The target is an ABC transporter substrate-binding protein from Noviherbaspirillum pedocola.

Target sequence: MTVHLIVYFTLARAGAQAIRKVYDMGWRPQQQYMTYVAAFIKSTFEPAGLDKSTGVMSLAYVKDTAQSTWDKDAETIEFKEFMKKYVPNEDVTSGIAVGGYLSAQAIEYVLRQAGDNLTRENVLRQATSLKNVRFKMMLPGLTLNNSSTNYSPYSKFQLLRFNGKEMEQIGEIMSGK

Starting minibinder: MKLFVFVSFDDGDFVLILVITVDEDDIDEVFEEVLKELSKDFFGDSYLSQQLSFIFKAVKRLS

In silico complex, binder last:
């Protein structure tokens, strides 16, 4: 079997433009993948057109709040309560919100690991030496691991597909090689 | 295998779009060729190579 696919390594605006252009040209690749940082309903699929974005896939490393899967999950509930209390104008179904929540945890962790030695050298060393670190809203079983020679910290991803309304989980979480 | 690569800057944002044709029997070989080609011209970025690895795993799962 031969598969024709598109992979979008873009941010939200360019991603929305690309989805729309492919659709309007009449091109229907069998599989479309977009990097998770742009694969969000409000920022990307709505501006592209929800119907035109249907079938676009992505690989999530977080508990995606644009789907109902995690609604009863304790971390997801805590995240939504945090957002309601401290950032009430931000859309909790936005991947940007979840991303910011993760980034804040990573910064706090790195600073705690650096302790009193807040030199650029030590902070960078701590940020590039994560080993078995997990933050709230990461996928179950996922840990962050990196080094000065490997800046790709995620080893597990959940395949998602946009169904025109929400992101739909496809199969089980994939683990790295 | 056919690989088409679009690279652009849109308002200062780097845009990379790959269009790939792959036979299911050749998926691993195509993945290595795509990484080899991209490493020559565009990046040694371990993030992008990891993303492609998982995308090709997804292609195998869905094929």
């Amino acid at each position: 079997m031969t598969v024709h696919l598109i992979v979008y390594f873009t941010l939200a605006r360019a991603g929305a433009q690309a989805i729309r252009k492919v659709y309007d040209m009449g091109w229907r690749p069998q599989q479309q993948y977009m990097t998770y940082v742009a694969a969000f309903i409000k920022s990307t699929f709505e501006p592209a057109g929800l119907d035109k974005s249907t079938g676009v896939m992505s690989l999530a490393y977080v508990k995606d709040t644009a789907q109902s899967t995690w609604d009863k999950d304790a971390e997801t509930i805590e995240f939504k309560e945090f957002m309601k209390k401290y950032v009430p104008n931000e859309d909790v179904t936005s991947g940007i919100a979840v991303g910011g929540y993760l980034s804040a945890q990573a910064i706090e962790y790195v600073l705690r690991q650096a302790g009193d030695n807040l030199t650029r050298e030590n902070v960078l060393r701590q940020a590039t030496s994560l080993k078995n670190v997990r933050f709230k809203m990461m996928l179950p079983g996922l840990t962050l691991n990196n080094s000065s020679t490997n800046y790709s910290p995620y080893s597990k991803f959940q395949l998602l597909r946009f169904n025109g309304k929400e992101m739909e989980q496809i199969g089980e979480i994939m683990s790295g090689k | 295998m056919k690989l088409f690569v679009f690279v652009s800057f849109d308002d200062g944002d780097f845009v990379l779009i790959l269009v790939i044709t792959v036979d299911e029997d050749d998926i691993d070989e195509v993945f290595e060729e795509v990484l080899k080609e991209l490493s020559k011209d565009f990046f040694g970025d371990s993030y992008l190579s990891q993303q492609l690895s998982f995308i090709f795993k997804a292609v195998k799962r869905l094929s």

All structures here are computer models, and the effects on binding are predicted from them rather than measured.

## Mutant 1

The binder mutations are D23→E, K57→L and V59→I. D23 hydrogen-bonds to target T2, K57 to the backbone of target S175, and V59 rests on target L5 and Y33. The mutant is predicted to bind much more weakly than the start. No reliable complex emerges, so the cause is unclear, though leucine cannot replace lysine's side-chain hydrogen bond.

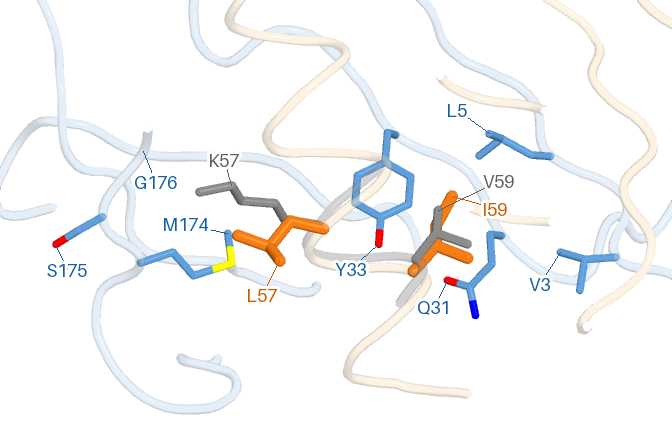
V59→I and K57→L near target L5, Y33 and S175, with old side chains gray, new ones orange and target residues blue. Throughout, dashed lines are the polar contacts of just the one model drawn; only those that persist from model to model count as bonds in the text.

## Mutant 2

Next come I20→H and D23→N. Binder I20 pairs its backbone with target L5 and packs against it, while D23 bonds to target T2. The calculation strongly disfavors the pair and finds no convincing placement. Histidine may be too polar beside leucine, but position 23 could also be responsible.

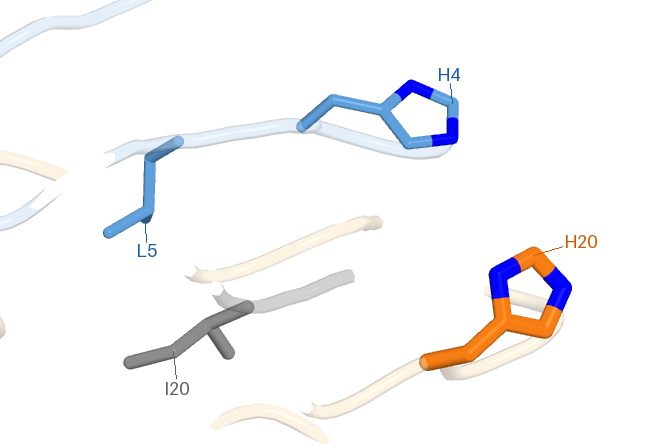
I20→H, overlaid on the earlier pose, beside target H4 and L5.

## Mutant 3

V22→F changes a binder strand residue whose backbone pairs with target V3. This mutant is predicted to bind more tightly and becomes the running best. The pairing survives, and the ring now covers target V3 and L5. That added nonpolar packing probably outweighs losing the D23 bond to target T2 and the L62 contact with target Q31.

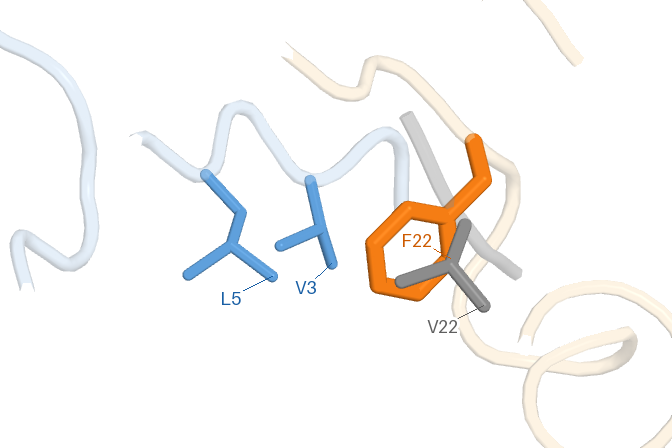
V22→F beside target V3 and L5.

## Mutant 4

L52→Q and L62→K alter the binder's second helix, where L52 touches target F9 and L62 touches target M57 and L159. Predicted binding is far weaker than for the running best, and the docking is uncertain. Either polar replacement could be a poor partner for these greasy side chains.

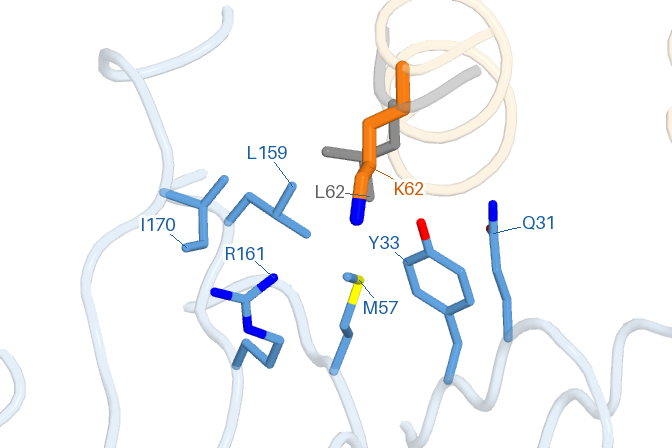
L62→K near target M57, L159 and R161.

## Mutant 5

F22→N replaces the binder ring lying on target V3 and L5. The change is heavily disfavored by the calculation, with no dependable pose. A small polar amide presumably cannot cover this patch, and asparagine also suits strands less well than valine or phenylalanine.

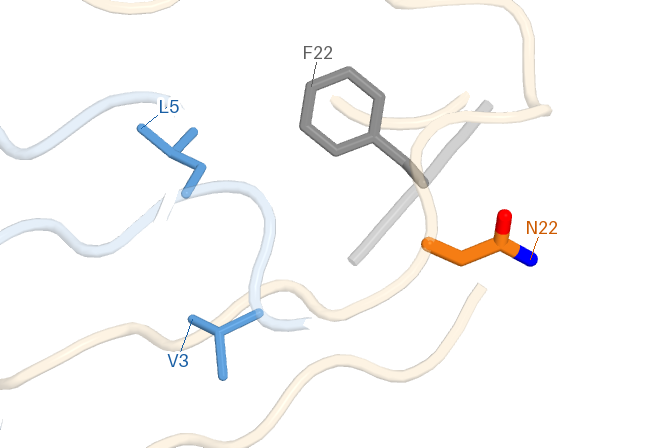
F22→N beside target V3 and L5.

## Mutant 6

D13→Y sits in a binder loop, where aspartate touches target L11. Predicted binding is essentially unchanged, so the running best stays. Tyrosine touches the same leucine, suggesting that this spot cares little about charge or size.

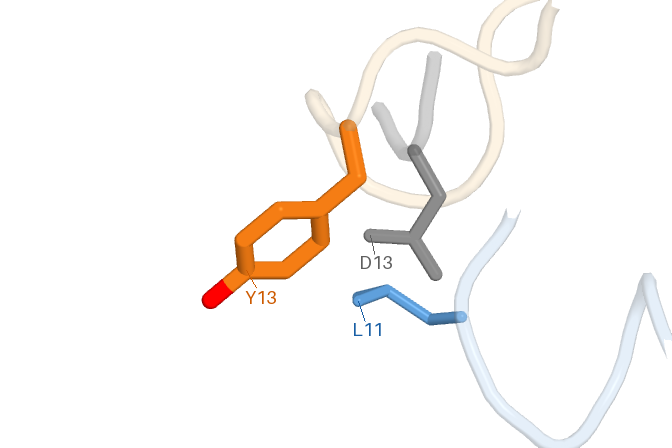
D13→Y next to target L11.

## Mutant 7

R61→K swaps a binder arginine that bonds to the backbone of target E172 and leans on target M174. The calculation has no real preference, and arginine is kept. Lysine makes no stable contact, so the arginine's interactions may be worth little.

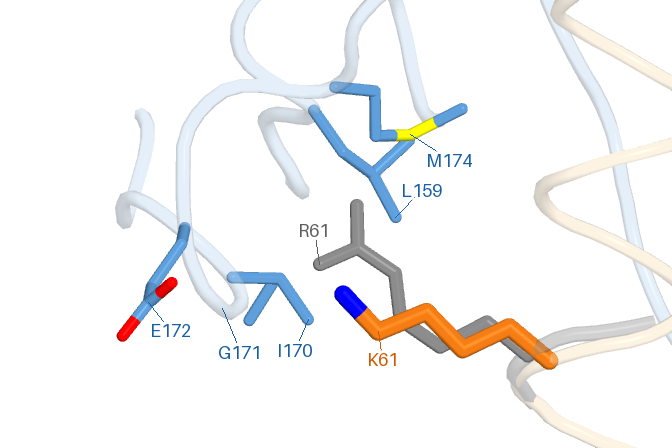
R61→K near target I170, E172 and M174.

## Mutant 8

This mutant combines F22→T and A58→D. Binder F22 covers target V3 and L5, and A58 nestles against target Y33, L159 and M174. It is predicted to bind far more weakly and has no trustworthy pose. Burying a carboxylate among nonpolar groups is usually costly, but losing the ring could also contribute.

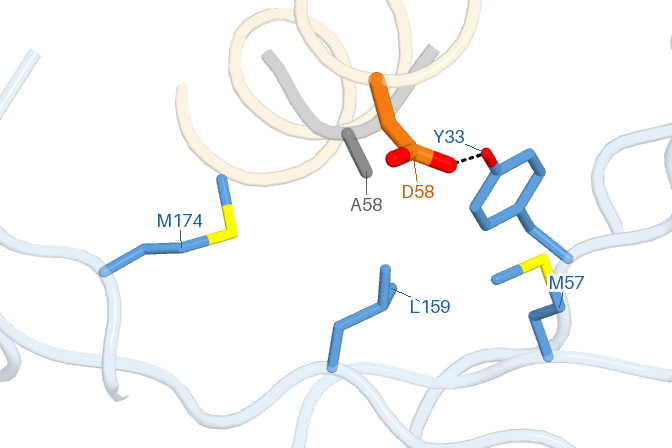
A58→D among target Y33, M57, L159 and M174.

## Mutant 9

L18→I affects a binder residue that pairs with the backbone of target V7 and packs against target F9. Modelled binding hardly moves, and the mutation is not carried forward. Isoleucine keeps both interactions, as one might expect of a similarly sized, strand-friendly hydrophobe.

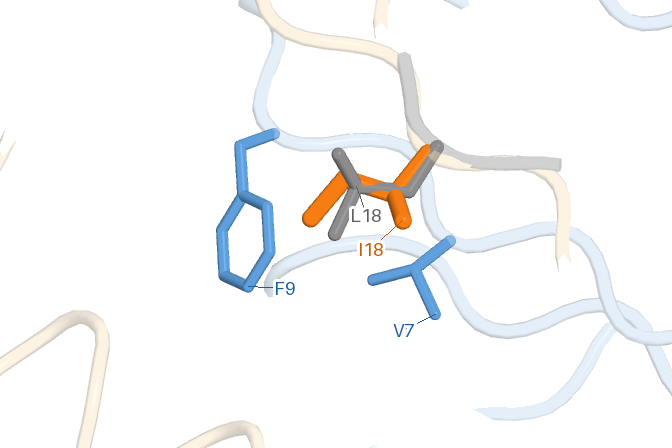
L18→I beside target V7 and F9.

## Mutant 10

Here the mutations are I55→T and V59→Y. Binder I55 contacts target V7 and Y33, and V59 contacts target L5, Q31 and Y33. The calculation disfavors this mutant. Threonine keeps Y33 but loses V7, while tyrosine reaches V3 and gains a backbone-mediated bond with Y33 but leaves L5. Binder F22 also loses target L5, so poorer coverage of the target strand is a plausible cause.

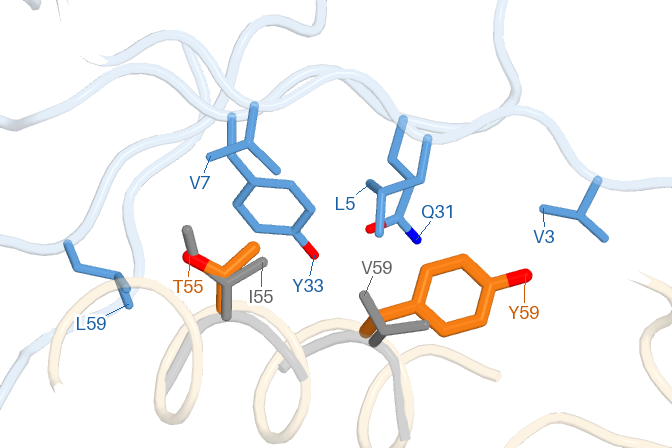
V59→Y and I55→T near target V3, L5, V7 and Y33.

## Mutant 11

L52→W and I55→W enlarge binder residues touching target F9 (L52) and target V7 and Y33 (I55). Much weaker binding is predicted. Both rings find contacts, but the binder shifts, losing L16's pairing with target F9 and D11's salt bridge to target R13. Together the tryptophans may be too bulky for the original fit.

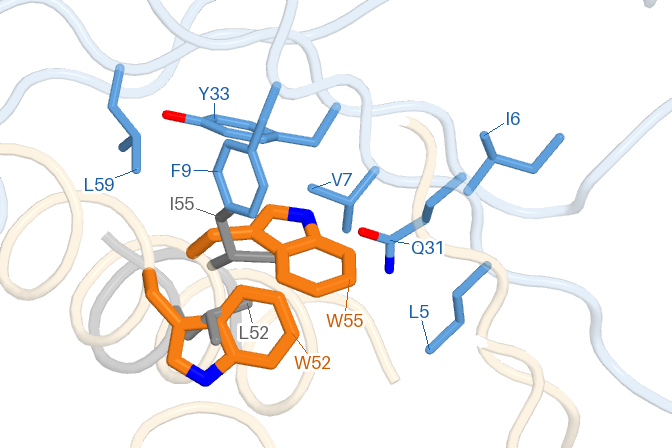
I55→W and L52→W near target L5, V7, F9 and Y33.

## Mutant 12

L16→I and Q51→E change two binder residues that pack on target F9, with L16 also pairing to its backbone. The calculation rates the mutant about level with the running best, which stands. Isoleucine preserves the contacts, and glutamate hydrogen-bonds to target T35 and the Y36 backbone. Losing D11's salt bridge to target R13 may offset these gains.

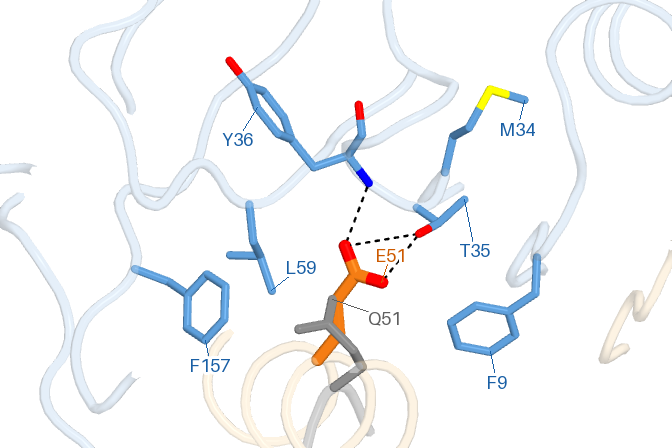
Q51→E near target F9, T35 and Y36.

## Mutant 13

The next pair is F14→Y and F54→M. Binder F14 only grazes target F9 and T10, while F54 lies against target K156, F157 and M174 through G176. The mutant is favored by the calculation and becomes the running best.

Tyrosine packs on target Q17 and A18, and methionine trades target K156 for L59. The binder also repositions: its first strand now pairs with the target, and second-strand contacts at L16 and I17 disappear. Neither mutation can be credited alone, and the strand switch may not suffice, since the first strand also engages in mutant 11.

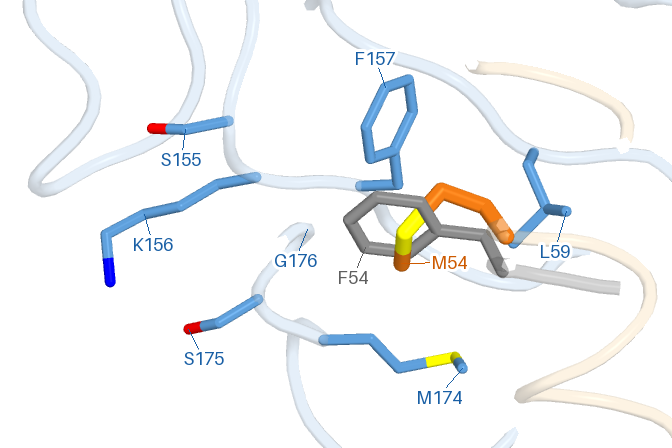
F54→M near target L59, F157 and M174.

## Mutant 14

M54→L and I55→R come next. Binder M54 contacts target L59, F157 and M174 through G176, and I55 contacts target V7, Y33 and L59. The calculation comes down heavily against this mutant and cannot place it with confidence. A long, charged arginine in a hydrophobic site is the likelier culprit, though leucine is not tested separately.

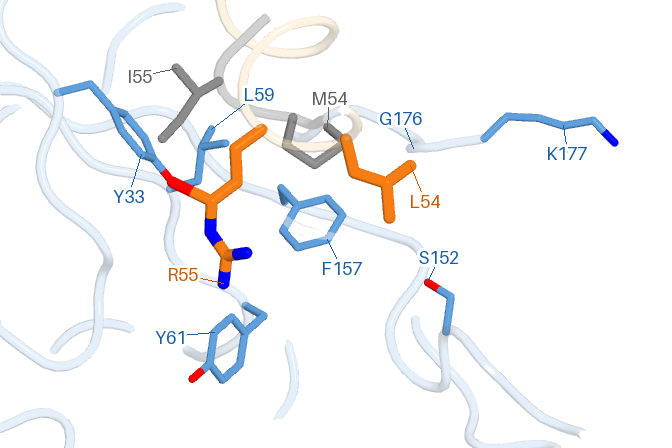
M54→L and I55→R near target Y33, L59 and F157.

## Mutant 15

K2→P replaces a binder residue whose backbone bonds to target V3 and L5 and which packs on target H4. The mutant is predicted to bind much more weakly. Proline makes no lasting contact, neighboring M1 and L3 let go, and L16 returns to target F9. Proline lacks a backbone NH, which probably breaks the first strand's pairing.

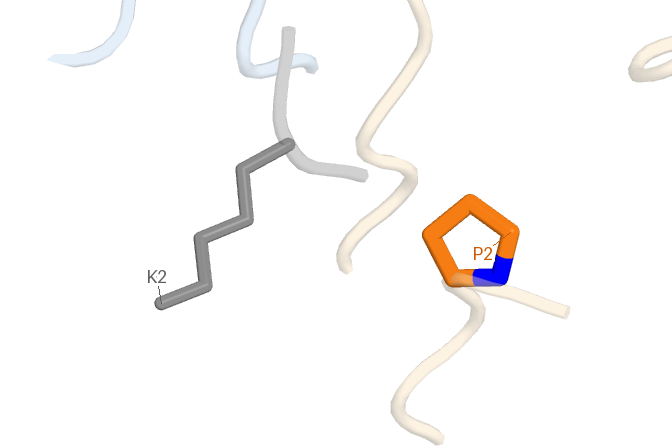
K2→P, with the old binder overlaid on the new pose and no target residue close enough to draw.

## Mutant 16

This mutant carries V19→T, Q50→R and Q51→E. Binder V19 has no consistent target contact. Q50 bonds to the backbone of target Y154 and packs on target F157, while Q51 bonds to the backbones of target Y36 and L59. Tighter binding is predicted, making this the running best.

Threonine stays off the interface, arginine keeps glutamine's contacts, and glutamate engages target T35 and the Y36 backbone. Binder Y47 also moves from target V37 to Y154. The T35 bond may help, but it also appears in mutant 12 without a net gain, so the credit stays unassigned.

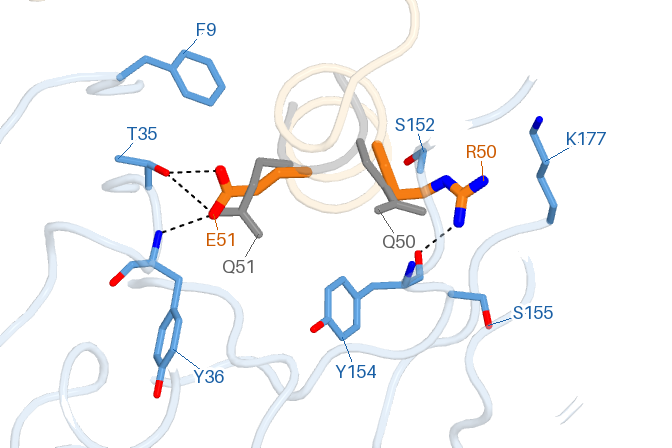
Q51→E and Q50→R near target T35, Y36 and Y154.

## What the target wants

The overall best is mutant 16, which carries F14→Y, V19→T, V22→F, Q50→R, Q51→E and F54→M and is predicted to bind far more tightly than the start.

Final sequence: MKLFVFVSFDDGDYVLILTITFDEDDIDEVFEEVLKELSKDFFGDSYLSRELSMIFKAVKRLS

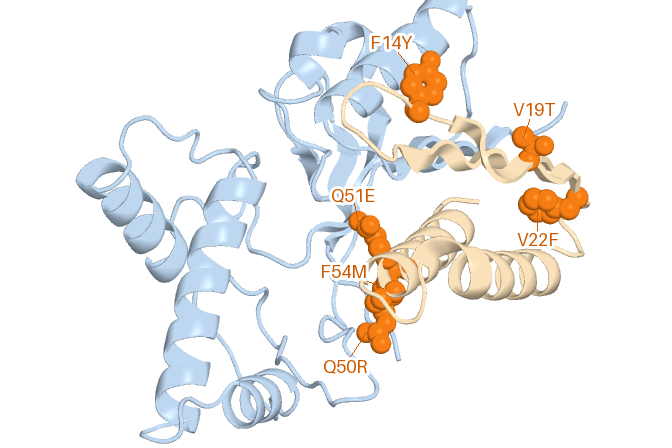
The final complex, with the target pale blue, the binder pale orange and side chains that differ from the start as orange spheres.

The predictions favor a binder strand paired along target V3 to F9. In the final model, binder K2, F4, F6 and S8 supply the backbone bonds, with F4 and F6 also covering target I6 and W27. Binder Y14 rests on target A14, Q17 and A18. Phenylalanine at binder position 22 is favored in the earlier pose, though it is outside the final interface.

On the binder helix, the favored designs keep moderate-sized hydrophobes at 52, 54, 55, 59 and 62 and alanine at 58, facing target L5, V7, F9, Y33, F157, L159 and M174. Polar side chains fit at 50 and 51, where they can bond to target Y154, T35 and Y36. Binder positions 13, 18 and 61 tolerate the swaps tried in the earlier pose.

The calculation disfavors proline in the pairing strand and asparagine at 22. Polar or charged residues on the helix's hydrophobic face, and tryptophans at both 52 and 55, also look best avoided, although that evidence comes from combined mutations.